The starting design was an antibody Fv modelled against a largely helical surface of its target, a signal transduction histidine kinase dimerisation/phosphoacceptor domain-containing protein from an Acidobacteriota bacterium. All structures and binding effects described here were computed, and experiments might show otherwise.

Target sequence: MLQPTSKGMSVDEPTDFRRLFHDLRNHLGVILSNAELLKDRAEKAGDEKVRSRAVQIEEGVFKALATANEIRSNLKTPE

Starting design: VH: EVQLVQSGAEVKKPGESLKISCKGSGYNFIYFHLGWVRQMPGKGLEWMGLIDPIMGDLEYSPSFQGQVTISADKSITTAYLQWSSLKASDTAMYYCARFLMANRAYLNSWGQGTLVTVSS VL: DIVMTQTPLSSPVTLGQPASISCRSSQSLAEDPGLIYLSWLQQRPGQPPRLLIYEASDRYSGVPDRFSGSGAGTDFTLKISRVEAEDVGVYYCMQSFHTPVTFGGGTKVEIK

Here is the predicted structure of the unmutated complex.
């Protein structure tokens, strides 16, 4: 039995896939939050190498989010 | 630098529609959740809901479900909050704020606020 | 929904004296040791809120060290060791453990 996710949307996706995408977004969000905080502390300390590493972590998270969205789109489009 | 710039103050009558905006700059708009917070005159903060521009997901606080519509236009990095029929009880300050992720977000960037006044 | 109960409602303070604000959540905000989804916000008169403290005790960038946060589980405290004129405003605790995000009712800090 699929749980309603919100308003009267169709339940075409299995509940396990929607939950997994939600969890992935949460995991990536934790990583992104920590990268932003590291960047902030590195800027205050004048540590350009650490700041640059934090920026690259952020960019990696953005790429992972883009890939996750593409996977989700492909699962919906071909029926 | 991260900036959230909101549309200007509004004076409206009950029954009128309204759409206010929040334009983000200085960051990659589509990768961050953006949310709306209401502050009624002399009162505290209330979370209204959020939008995930890349995944297309919306989440509303139960108190605001069906009361407002949250949307975004990725091409101009702008989020919206809209009412189809304003009530006097909608008189409040409305803030947009950048969340990092849904239930784990820090509200570390805030718009300047949009004052909405609804009176007869 | 997680209910956030904040006390006091108002905290008039003499300049240079400490202020202490309490926040209680209706359920634990900790998932694992070291992860606490409690934040403190400051709203100066006429301004939007800004982040002061995250994860219960970590000061955000640009926040003076006279601000400190503590607590775990369901009971949290924000302290201002020596209140300055610029500290006037309303302070909110905020939980981000579960949606909907919820706030405490606010504590007005003012100079008496």
């Amino acid at each position: 039995m699929l749980q309603p996710t919100s308003k009267g949307m169709s339940v075409d996706e299995p509940t396990d896939f929607r939950r997994l995408f939600h969890d992935l977004r949460n995991h990536l969000g934790v990583i992104l939050s920590n990268a932003e905080l590291l960047k902030d502390r590195a800027e205050k300390a004048g540590d350009e190498k650490v700041r640059s590493r934090a920026v690259q972590i952020e960019e990696g998270v953005f790429k992972a989010l883009a890939t996750a969205n593409e996977i989700r789109s492909n699962l919906k489009t071909p029926e | 630098e991260v900036q959230l710039v909101q549309s200007g103050a509004e004076v409206k009558k009950p029954g009128e529609s309204l759409k206010i905006s929040c334009k983000g700059s200085g960051y990659n708009f589509i990768y961050f959740h953006l949310g709306w917070v209401r502050q009624m005159p002399g009162k505290g903060l209330e979370w209204m809901g959020l939008i995930d521009p890349i995944m297309g997901d919306l989440e509303y606080s139960p108190s605001f479900q069906g009361q407002v519509t949250i949307s975004a236009d990725k091409s101009i990095t702008t989020a919206y909050l809209q009412w189809s029929s304003l009530k006097a009880s909608d008189t409040a300050m409305y803030y947009c704020a950048r969340f990092l992720m849904a239930n784990r977000a820090y509200l570390n960037s805030w718009g300047q606020g949009t004052l909405v006044t609804v009176s007869s | 929904d997680i209910v956030m109960t904040q006390t006091p409602l108002s905290s008039p303070v003499t300049l240079g004296q400490p202020a202490s604000i309490s926040c209680r959540s209706s359920q634990s905000l900790a998932e694992d040791p070291g992860l606490i989804y409690l934040s403190w916000l400051q709203q100066r008169p006429g301004q939007p809120p800004r982040l002061l403290i995250y994860e219960a005790s970590d000061r955000y960038s640009g926040v003076p060290d006279r601000f400190s946060g503590s607590g775990a589980g369901t009971d949290f405290t924000l302290k201002i060791s020596r209140v300055e004129a610029e500290d006037v405003g309303v302070y909110y605790c905020m939980q981000s453990f579960h949606t909907p995000v919820t706030f405490g009712g606010g504590t007005k800090v003012e100079i008496k």

Binder residues carry the prefix H: or L: for the heavy or light chain, and target residues have none. Numbering is sequential along each chain.

At one side of the site, H:Tyr31 and H:Phe32 covered a hydrophobic patch formed by Leu32, Phe62 and Leu65. CDR-H2 gathered around Arg25, Asn69 and Arg72, with H:Asp52 and H:Asp57 each pairing with an arginine. CDR-H3 lay over Gly29 and Ser33 and formed a salt bridge from H:Arg98 to Glu36, while the light chain met Leu37, Asp40 and Arg41.

## Candidate 1: H:Tyr31

For the binder carrying H:Tyr31→His, predicted association with the target was disfavored relative to the starting design, the initial baseline. This CDR-H1 tyrosine had rested on Phe62 and Leu65, whereas the variant could not be placed reliably. A smaller, more polar ring probably covered these hydrophobic residues less well.

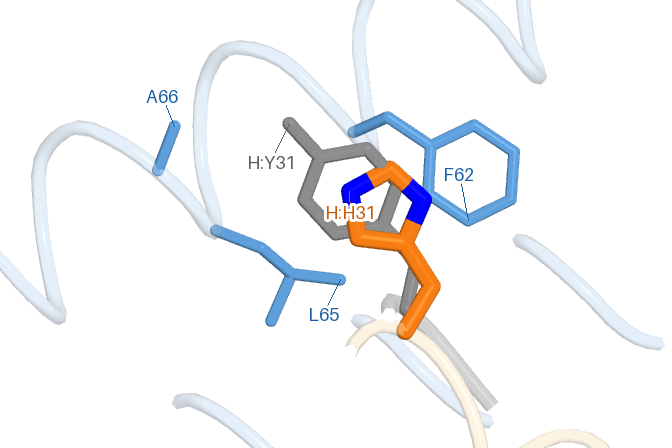
H:Tyr31→His beside Phe62, Leu65 and Ala66, with the old side chain in gray, the new one in orange and target residues in blue. Each close-up shows one of several predicted models, with close polar atoms joined by dashes; the discussion ignores those that don't recur across predictions.

## Candidate 2: H:Phe32

Relative to the baseline, H:Phe32→Val seemed to disfavor complex formation in the model. The phenylalanine had lain against Leu32 and Phe62, and no dependable pose emerged without it. Valine is also hydrophobic, which suggested that the reach or flat face of the ring mattered.

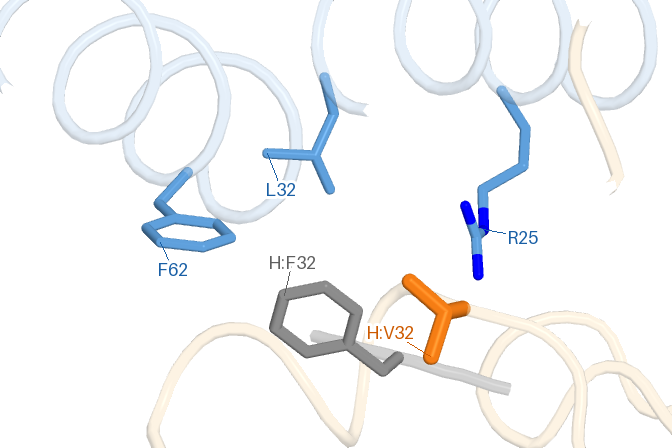
H:Phe32→Val with Arg25, Leu32 and Phe62.

## Candidate 3: L:Ser61

Following L:Ser61→Asp, the Fv was predicted to bind more weakly. The CDR-L2 serine had sat against Asp40 and hydrogen-bonded to it. The variant's placement was uncertain, but a carboxylate here would plausibly have exchanged that bond for repulsion between two acids.

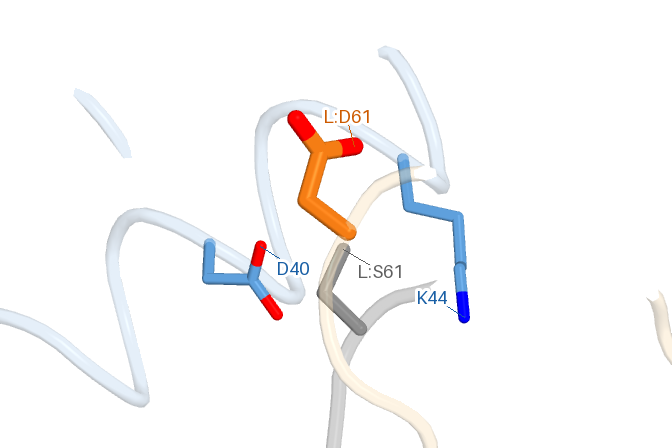
L:Ser61→Asp with Asp40 and Lys44.

## Candidate 4: H:Met101

The computed interaction of the H:Met101→Arg variant lost strength against the baseline. Methionine had extended from CDR-H3 onto Arg25 and Gly29, where the absence of a side chain exposes the helix backbone. The new contacts could not be established, although a positive charge so near Arg25 was a likely liability.

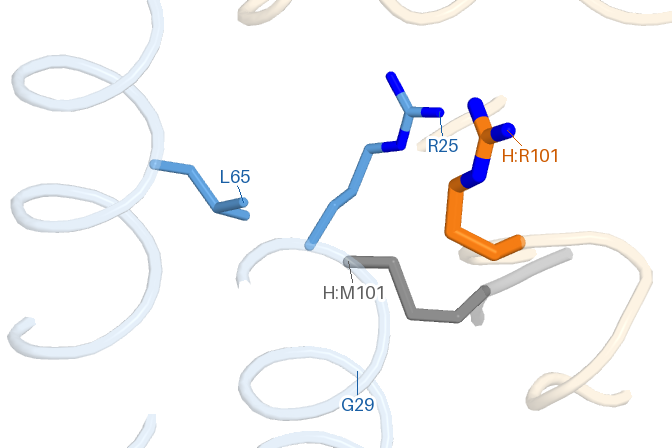
H:Met101→Arg with Arg25, Gly29 and Leu65.

## Candidate 5: H:Tyr31 and H:Leu100

With H:Tyr31→Met/H:Leu100→Arg, modelled association was less favorable than for the baseline. The tyrosine had covered Phe62 and Leu65, and the CDR-H3 leucine had touched Ser33; the variant found no well-defined position. Losing the ring or crowding the helix with a long charged group could each have contributed, and the two were not separable.

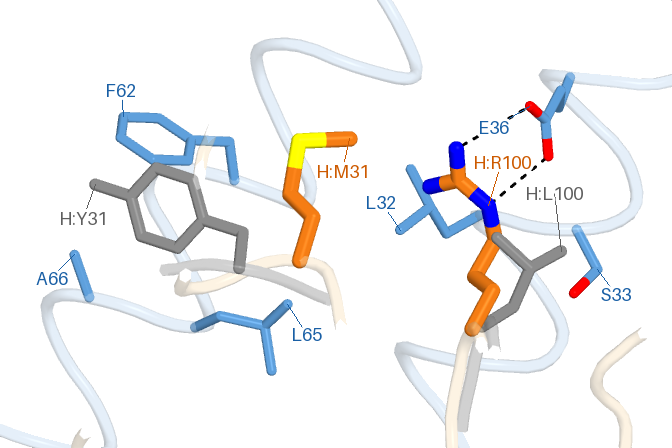
H:Tyr31→Met/H:Leu100→Arg with Leu32, Ser33, Glu36, Phe62, Leu65 and Ala66.

## Candidate 6: H:Ile54

Compared with the baseline, H:Ile54→His was predicted to disfavor complex formation. This CDR-H2 isoleucine had contacted Leu65 and Asn69, with a backbone hydrogen bond to the latter. The variant's geometry remained unresolved, but a flat, polar imidazole may have suited this surface less than an aliphatic group.

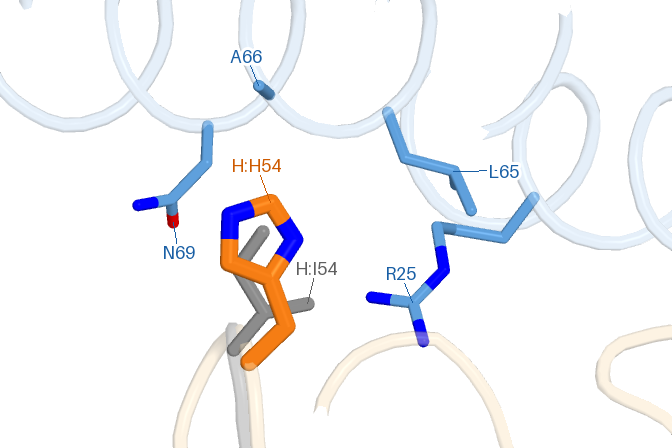
H:Ile54→His, laid onto the earlier design's pose, with Arg25, Leu65, Ala66 and Asn69.

## Candidate 7: H:Phe32

After H:Phe32→Lys, the Fv was expected to bind more weakly. As with valine, removing the ring from Leu32 and Phe62 left no trustworthy pose. Neither a short hydrophobic side chain nor a long charged one had matched phenylalanine, consistent with a preference for an aromatic residue.

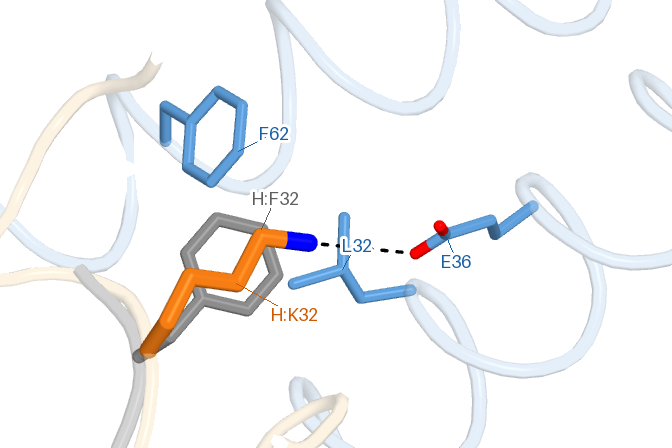
H:Phe32→Lys with Leu32, Glu36 and Phe62.

## Candidate 8: L:Tyr60

The predicted interaction of the L:Tyr60→Arg variant gained greatly in strength, and this design became the baseline. Where the CDR-L2 tyrosine had leaned on Leu37, arginine formed a salt bridge with Asp40, and the pose shifted. L:Tyr54 gained a hydrogen bond to Asp40, H:Met55 reached Phe21 and H:Leu100 met Glu36, while the H:Asp57–Arg72 bridge and the H:Tyr106–Ser33 contact disappeared. The benefit probably reflected both charge complementarity and the reseating of the whole Fv.

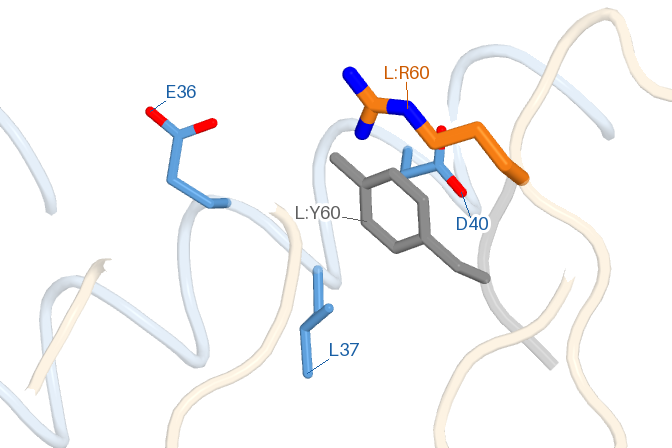
L:Tyr60→Arg with Glu36, Leu37 and Asp40.

## Candidate 9: H:Met55

For the binder carrying H:Met55→Glu, computed association was strongly disfavored relative to the new baseline. The CDR-H2 methionine had packed against Phe21, Arg25 and Arg72, but glutamate only grazed Arg18, His22 and Arg72. The pose moved, breaking the backbone hydrogen bond from H:Tyr31 to Arg25 and separating H:Ile54 from Asn69. Despite the surrounding arginines, flexible nonpolar packing appeared more useful than a negative charge.

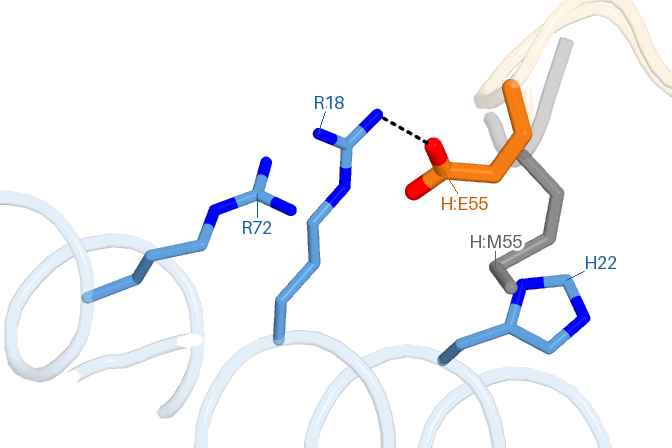
H:Met55→Glu, with the old binder laid onto the new pose, near Arg18, His22 and Arg72.

## Candidate 10: H:Asp52

Relative to the baseline, H:Asp52→Glu appeared to hinder complex formation in the model. Aspartate had formed a salt bridge with Arg25, whereas glutamate made no persistent target contact, and H:Leu100 also left Ser33. Because the charge was unchanged, the extra methylene presumably fitted the local geometry less well.

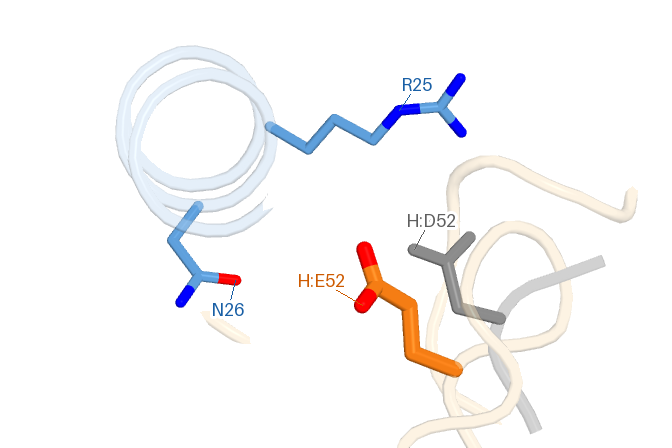
H:Asp52→Glu with Arg25 and Asn26.

## Candidate 11: L:Tyr54

Following L:Tyr54→Trp, predicted binding was far weaker. This framework tyrosine had contacted Leu37 and Asp40 and hydrogen-bonded to the aspartate. Tryptophan touched both and Glu36 as well, but lacked the hydrogen bond. In the shifted pose L:Glu55 reached Leu37, while H:Tyr31, H:Ile54 and H:Met55 all lost interactions with Arg25. The bulkier ring may thus have gained local contact at the price of displacing the heavy chain.

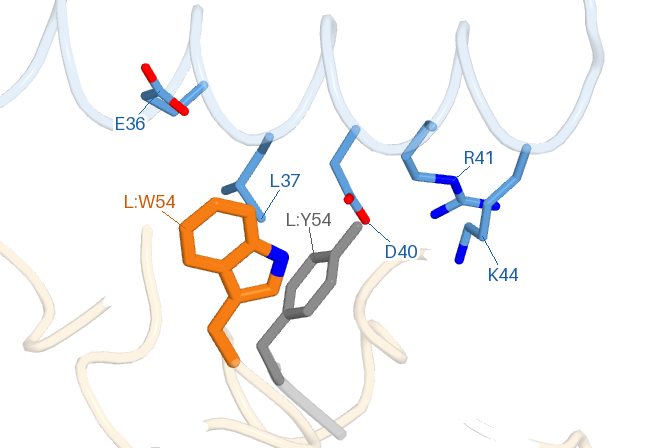
L:Tyr54→Trp with Glu36, Leu37, Asp40, Arg41 and Lys44.

## Candidate 12: H:Ile54

The modelled interaction of the H:Ile54→Asp variant lost strength against the baseline. Isoleucine had lain against Arg25, Leu65 and Asn69; aspartate kept only Arg25 of these, forming salt bridges with it and Arg72. Meanwhile H:Phe32 left Phe62, H:Tyr31 lost its backbone bond to Arg25, and H:Lys74 approached the like charge of Arg72. The new ion pairs apparently did not repay these costs.

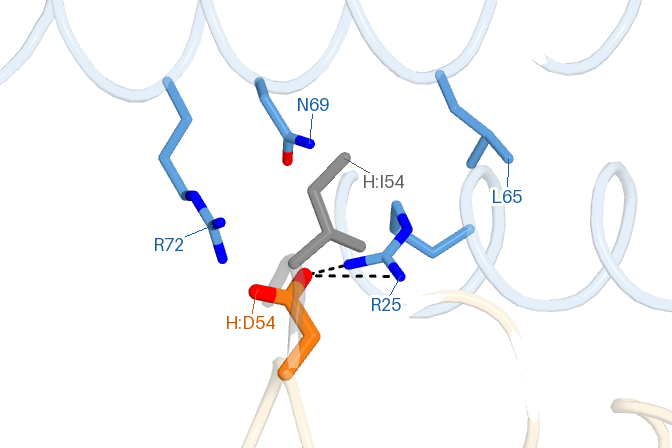
H:Ile54→Asp with Arg25, Leu65, Asn69 and Arg72.

## Candidate 13: H:Asn28

For the binder carrying H:Asn28→Arg, predicted association was favored over the baseline, and the substitution was carried forward. The CDR-H1 asparagine had touched Phe62. Arginine preserved that contact and added a salt bridge to Glu59, its length probably allowing it to reach the acid while still lying against the ring.

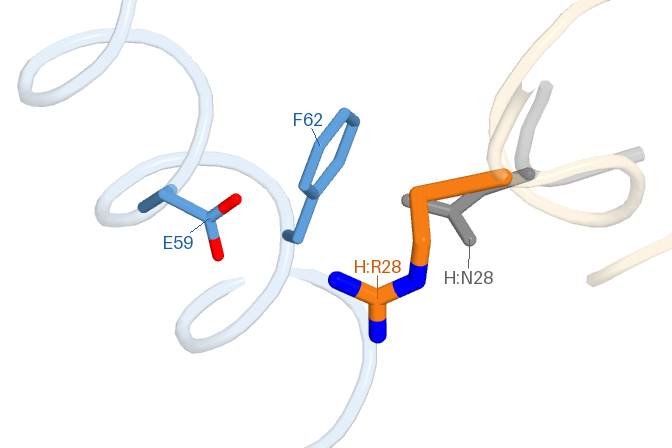
H:Asn28→Arg with Glu59 and Phe62.

## Candidate 14: H:Ile54 and L:Arg59

Relative to the baseline, H:Ile54→Leu/L:Arg59→Gln was predicted to favor complex formation, and both substitutions were retained. Leucine kept the packing against Leu65 and Asn69, though not Arg25. In CDR-L2, arginine had made a backbone hydrogen bond to Lys44, whereas glutamine lay against Lys44, hydrogen-bonded to it and engaged Arg41 through its backbone.

Nearby, L:Asp65 gained a salt bridge to Lys44 and L:Tyr54 a hydrogen bond to Arg41, while the L:Asp58–Arg41 bridge was lost. Removing a positive charge beside two basic target residues may have helped, but neither substitution was tested alone.

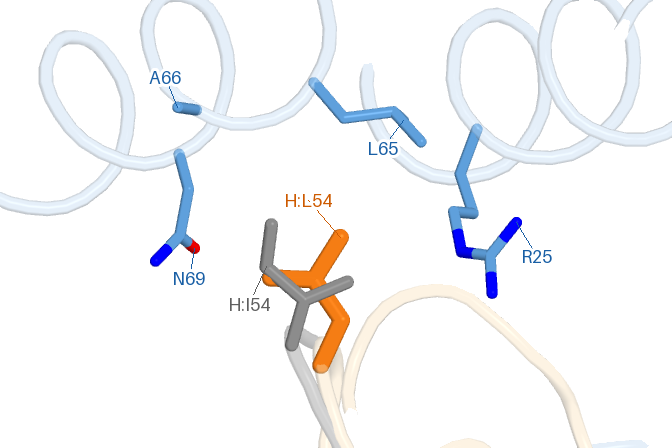
H:Ile54→Leu with Arg25, Leu65, Ala66 and Asn69.

## Candidate 15: H:Ala102

Following H:Ala102→Lys, the Fv was expected to bind about as strongly as before, and the baseline kept its alanine. Neither residue made lasting contact with the target, so this CDR-H3 position probably lay outside the working interface.

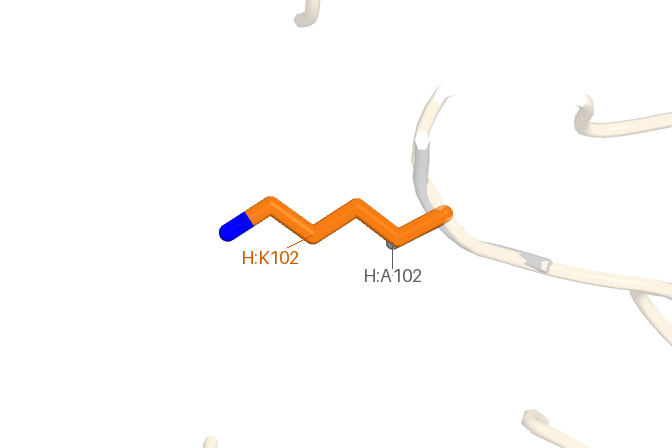
H:Ala102→Lys, with no target residue close enough to be drawn.

## Candidate 16: H:Asp52 and L:Arg60

The computed interaction of the H:Asp52→Glu/L:Arg60→Leu variant was much weaker than that of the baseline. This time glutamate retained the Arg25 salt bridge. L:Arg60 had by now only brushed Asp40 and Arg41, and leucine likewise skimmed Asp40. H:Met55 exchanged Phe21 for Ala68 and Asn69, H:Asp57 paired with Arg25, and the H:Tyr31–Arg25 and L:Tyr54–Arg41 hydrogen bonds were lost.

Glutamate alone had already been unfavorable, and its extra length may have forced some of this rearrangement. Contacts at the two substituted positions did not, however, explain the size of the decline.

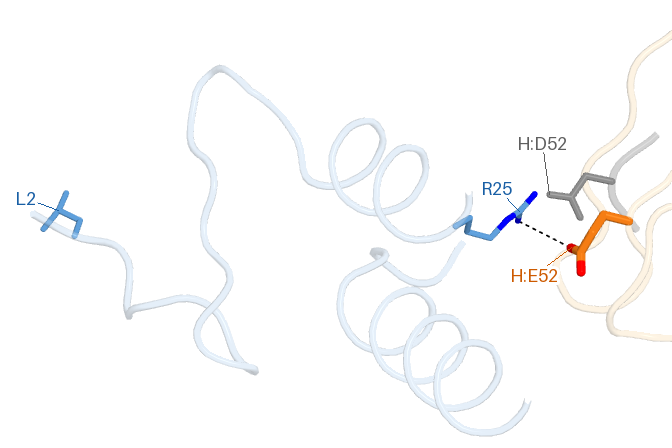
H:Asp52→Glu with Leu2 and Arg25.

## Candidate 17: H:Met55

When H:Met55→Glu was introduced into the current baseline, predicted association was again disfavored. Methionine had contacted Phe21, His22, Arg25 and Arg72. Glutamate stayed against Phe21 and Arg25 and formed a salt bridge with Arg72. In the light chain, L:Asp58 regained its bridge to Arg41, but L:Tyr54 and L:Gln59 lost their hydrogen bonds to that residue. Even with a charged partner, the acid seemed a poor replacement for nonpolar packing.

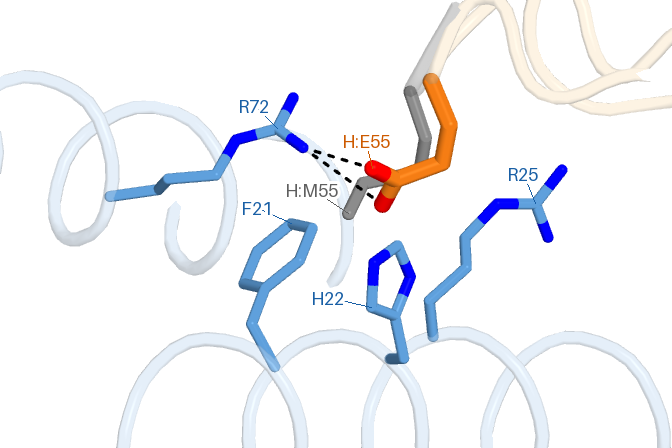
H:Met55→Glu with Phe21, His22, Arg25 and Arg72.

## The final design and the target's preferences

The best design was candidate 14, which differed from the start by H:Asn28→Arg/H:Ile54→Leu/L:Arg59→Gln/L:Tyr60→Arg. It was predicted to bind far better than the starting Fv, and its interface was modelled with confidence.

Final design: VH: EVQLVQSGAEVKKPGESLKISCKGSGYRFIYFHLGWVRQMPGKGLEWMGLIDPLMGDLEYSPSFQGQVTISADKSITTAYLQWSSLKASDTAMYYCARFLMANRAYLNSWGQGTLVTVSS VL: DIVMTQTPLSSPVTLGQPASISCRSSQSLAEDPGLIYLSWLQQRPGQPPRLLIYEASDQRSGVPDRFSGSGAGTDFTLKISRVEAEDVGVYYCMQSFHTPVTFGGGTKVEIK

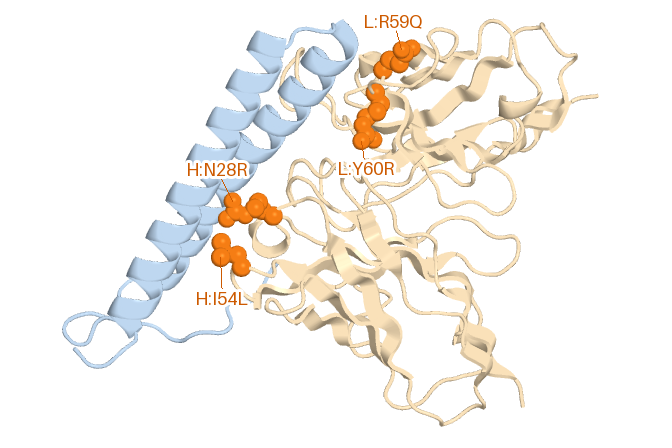
The final complex, with the target in pale blue, the binder in pale orange and side chains that differ from the start as orange spheres.

Over the patch of Leu32, Phe62 and Leu65, the predictions favored the aromatic rings of H:Tyr31 and H:Phe32, flanked by an aliphatic residue such as H:Leu54 and by H:Arg28 reaching to Glu59. Around Arg25 they favored the short acid H:Asp52 and the flexible, nonpolar H:Met55, with H:Met101 over Asn26 and Gly29. H:Leu100 on Ser33 and the H:Arg98–Glu36 salt bridge completed the center, although the former was never varied alone and the latter never varied.

Along Asp40, Arg41 and Lys44, the preferred light chain offered neutral hydrogen-bonding residues in L:Tyr54, L:Gln59 and L:Ser61, with L:Asp65 pairing with the lysine. L:Arg60 had brought a large predicted gain, even though its direct contact was marginal by the end.

The predictions argued against replacing the CDR-H1 rings, lengthening H:Asp52, enlarging L:Tyr54, or setting like charges against Asp40 or Arg25. They also disfavored exchanging the nonpolar residues of CDR-H2 for acids, even where new salt bridges formed. Added charge was favored where it met an opposite charge and left the heavy chain's hydrophobic contacts largely intact.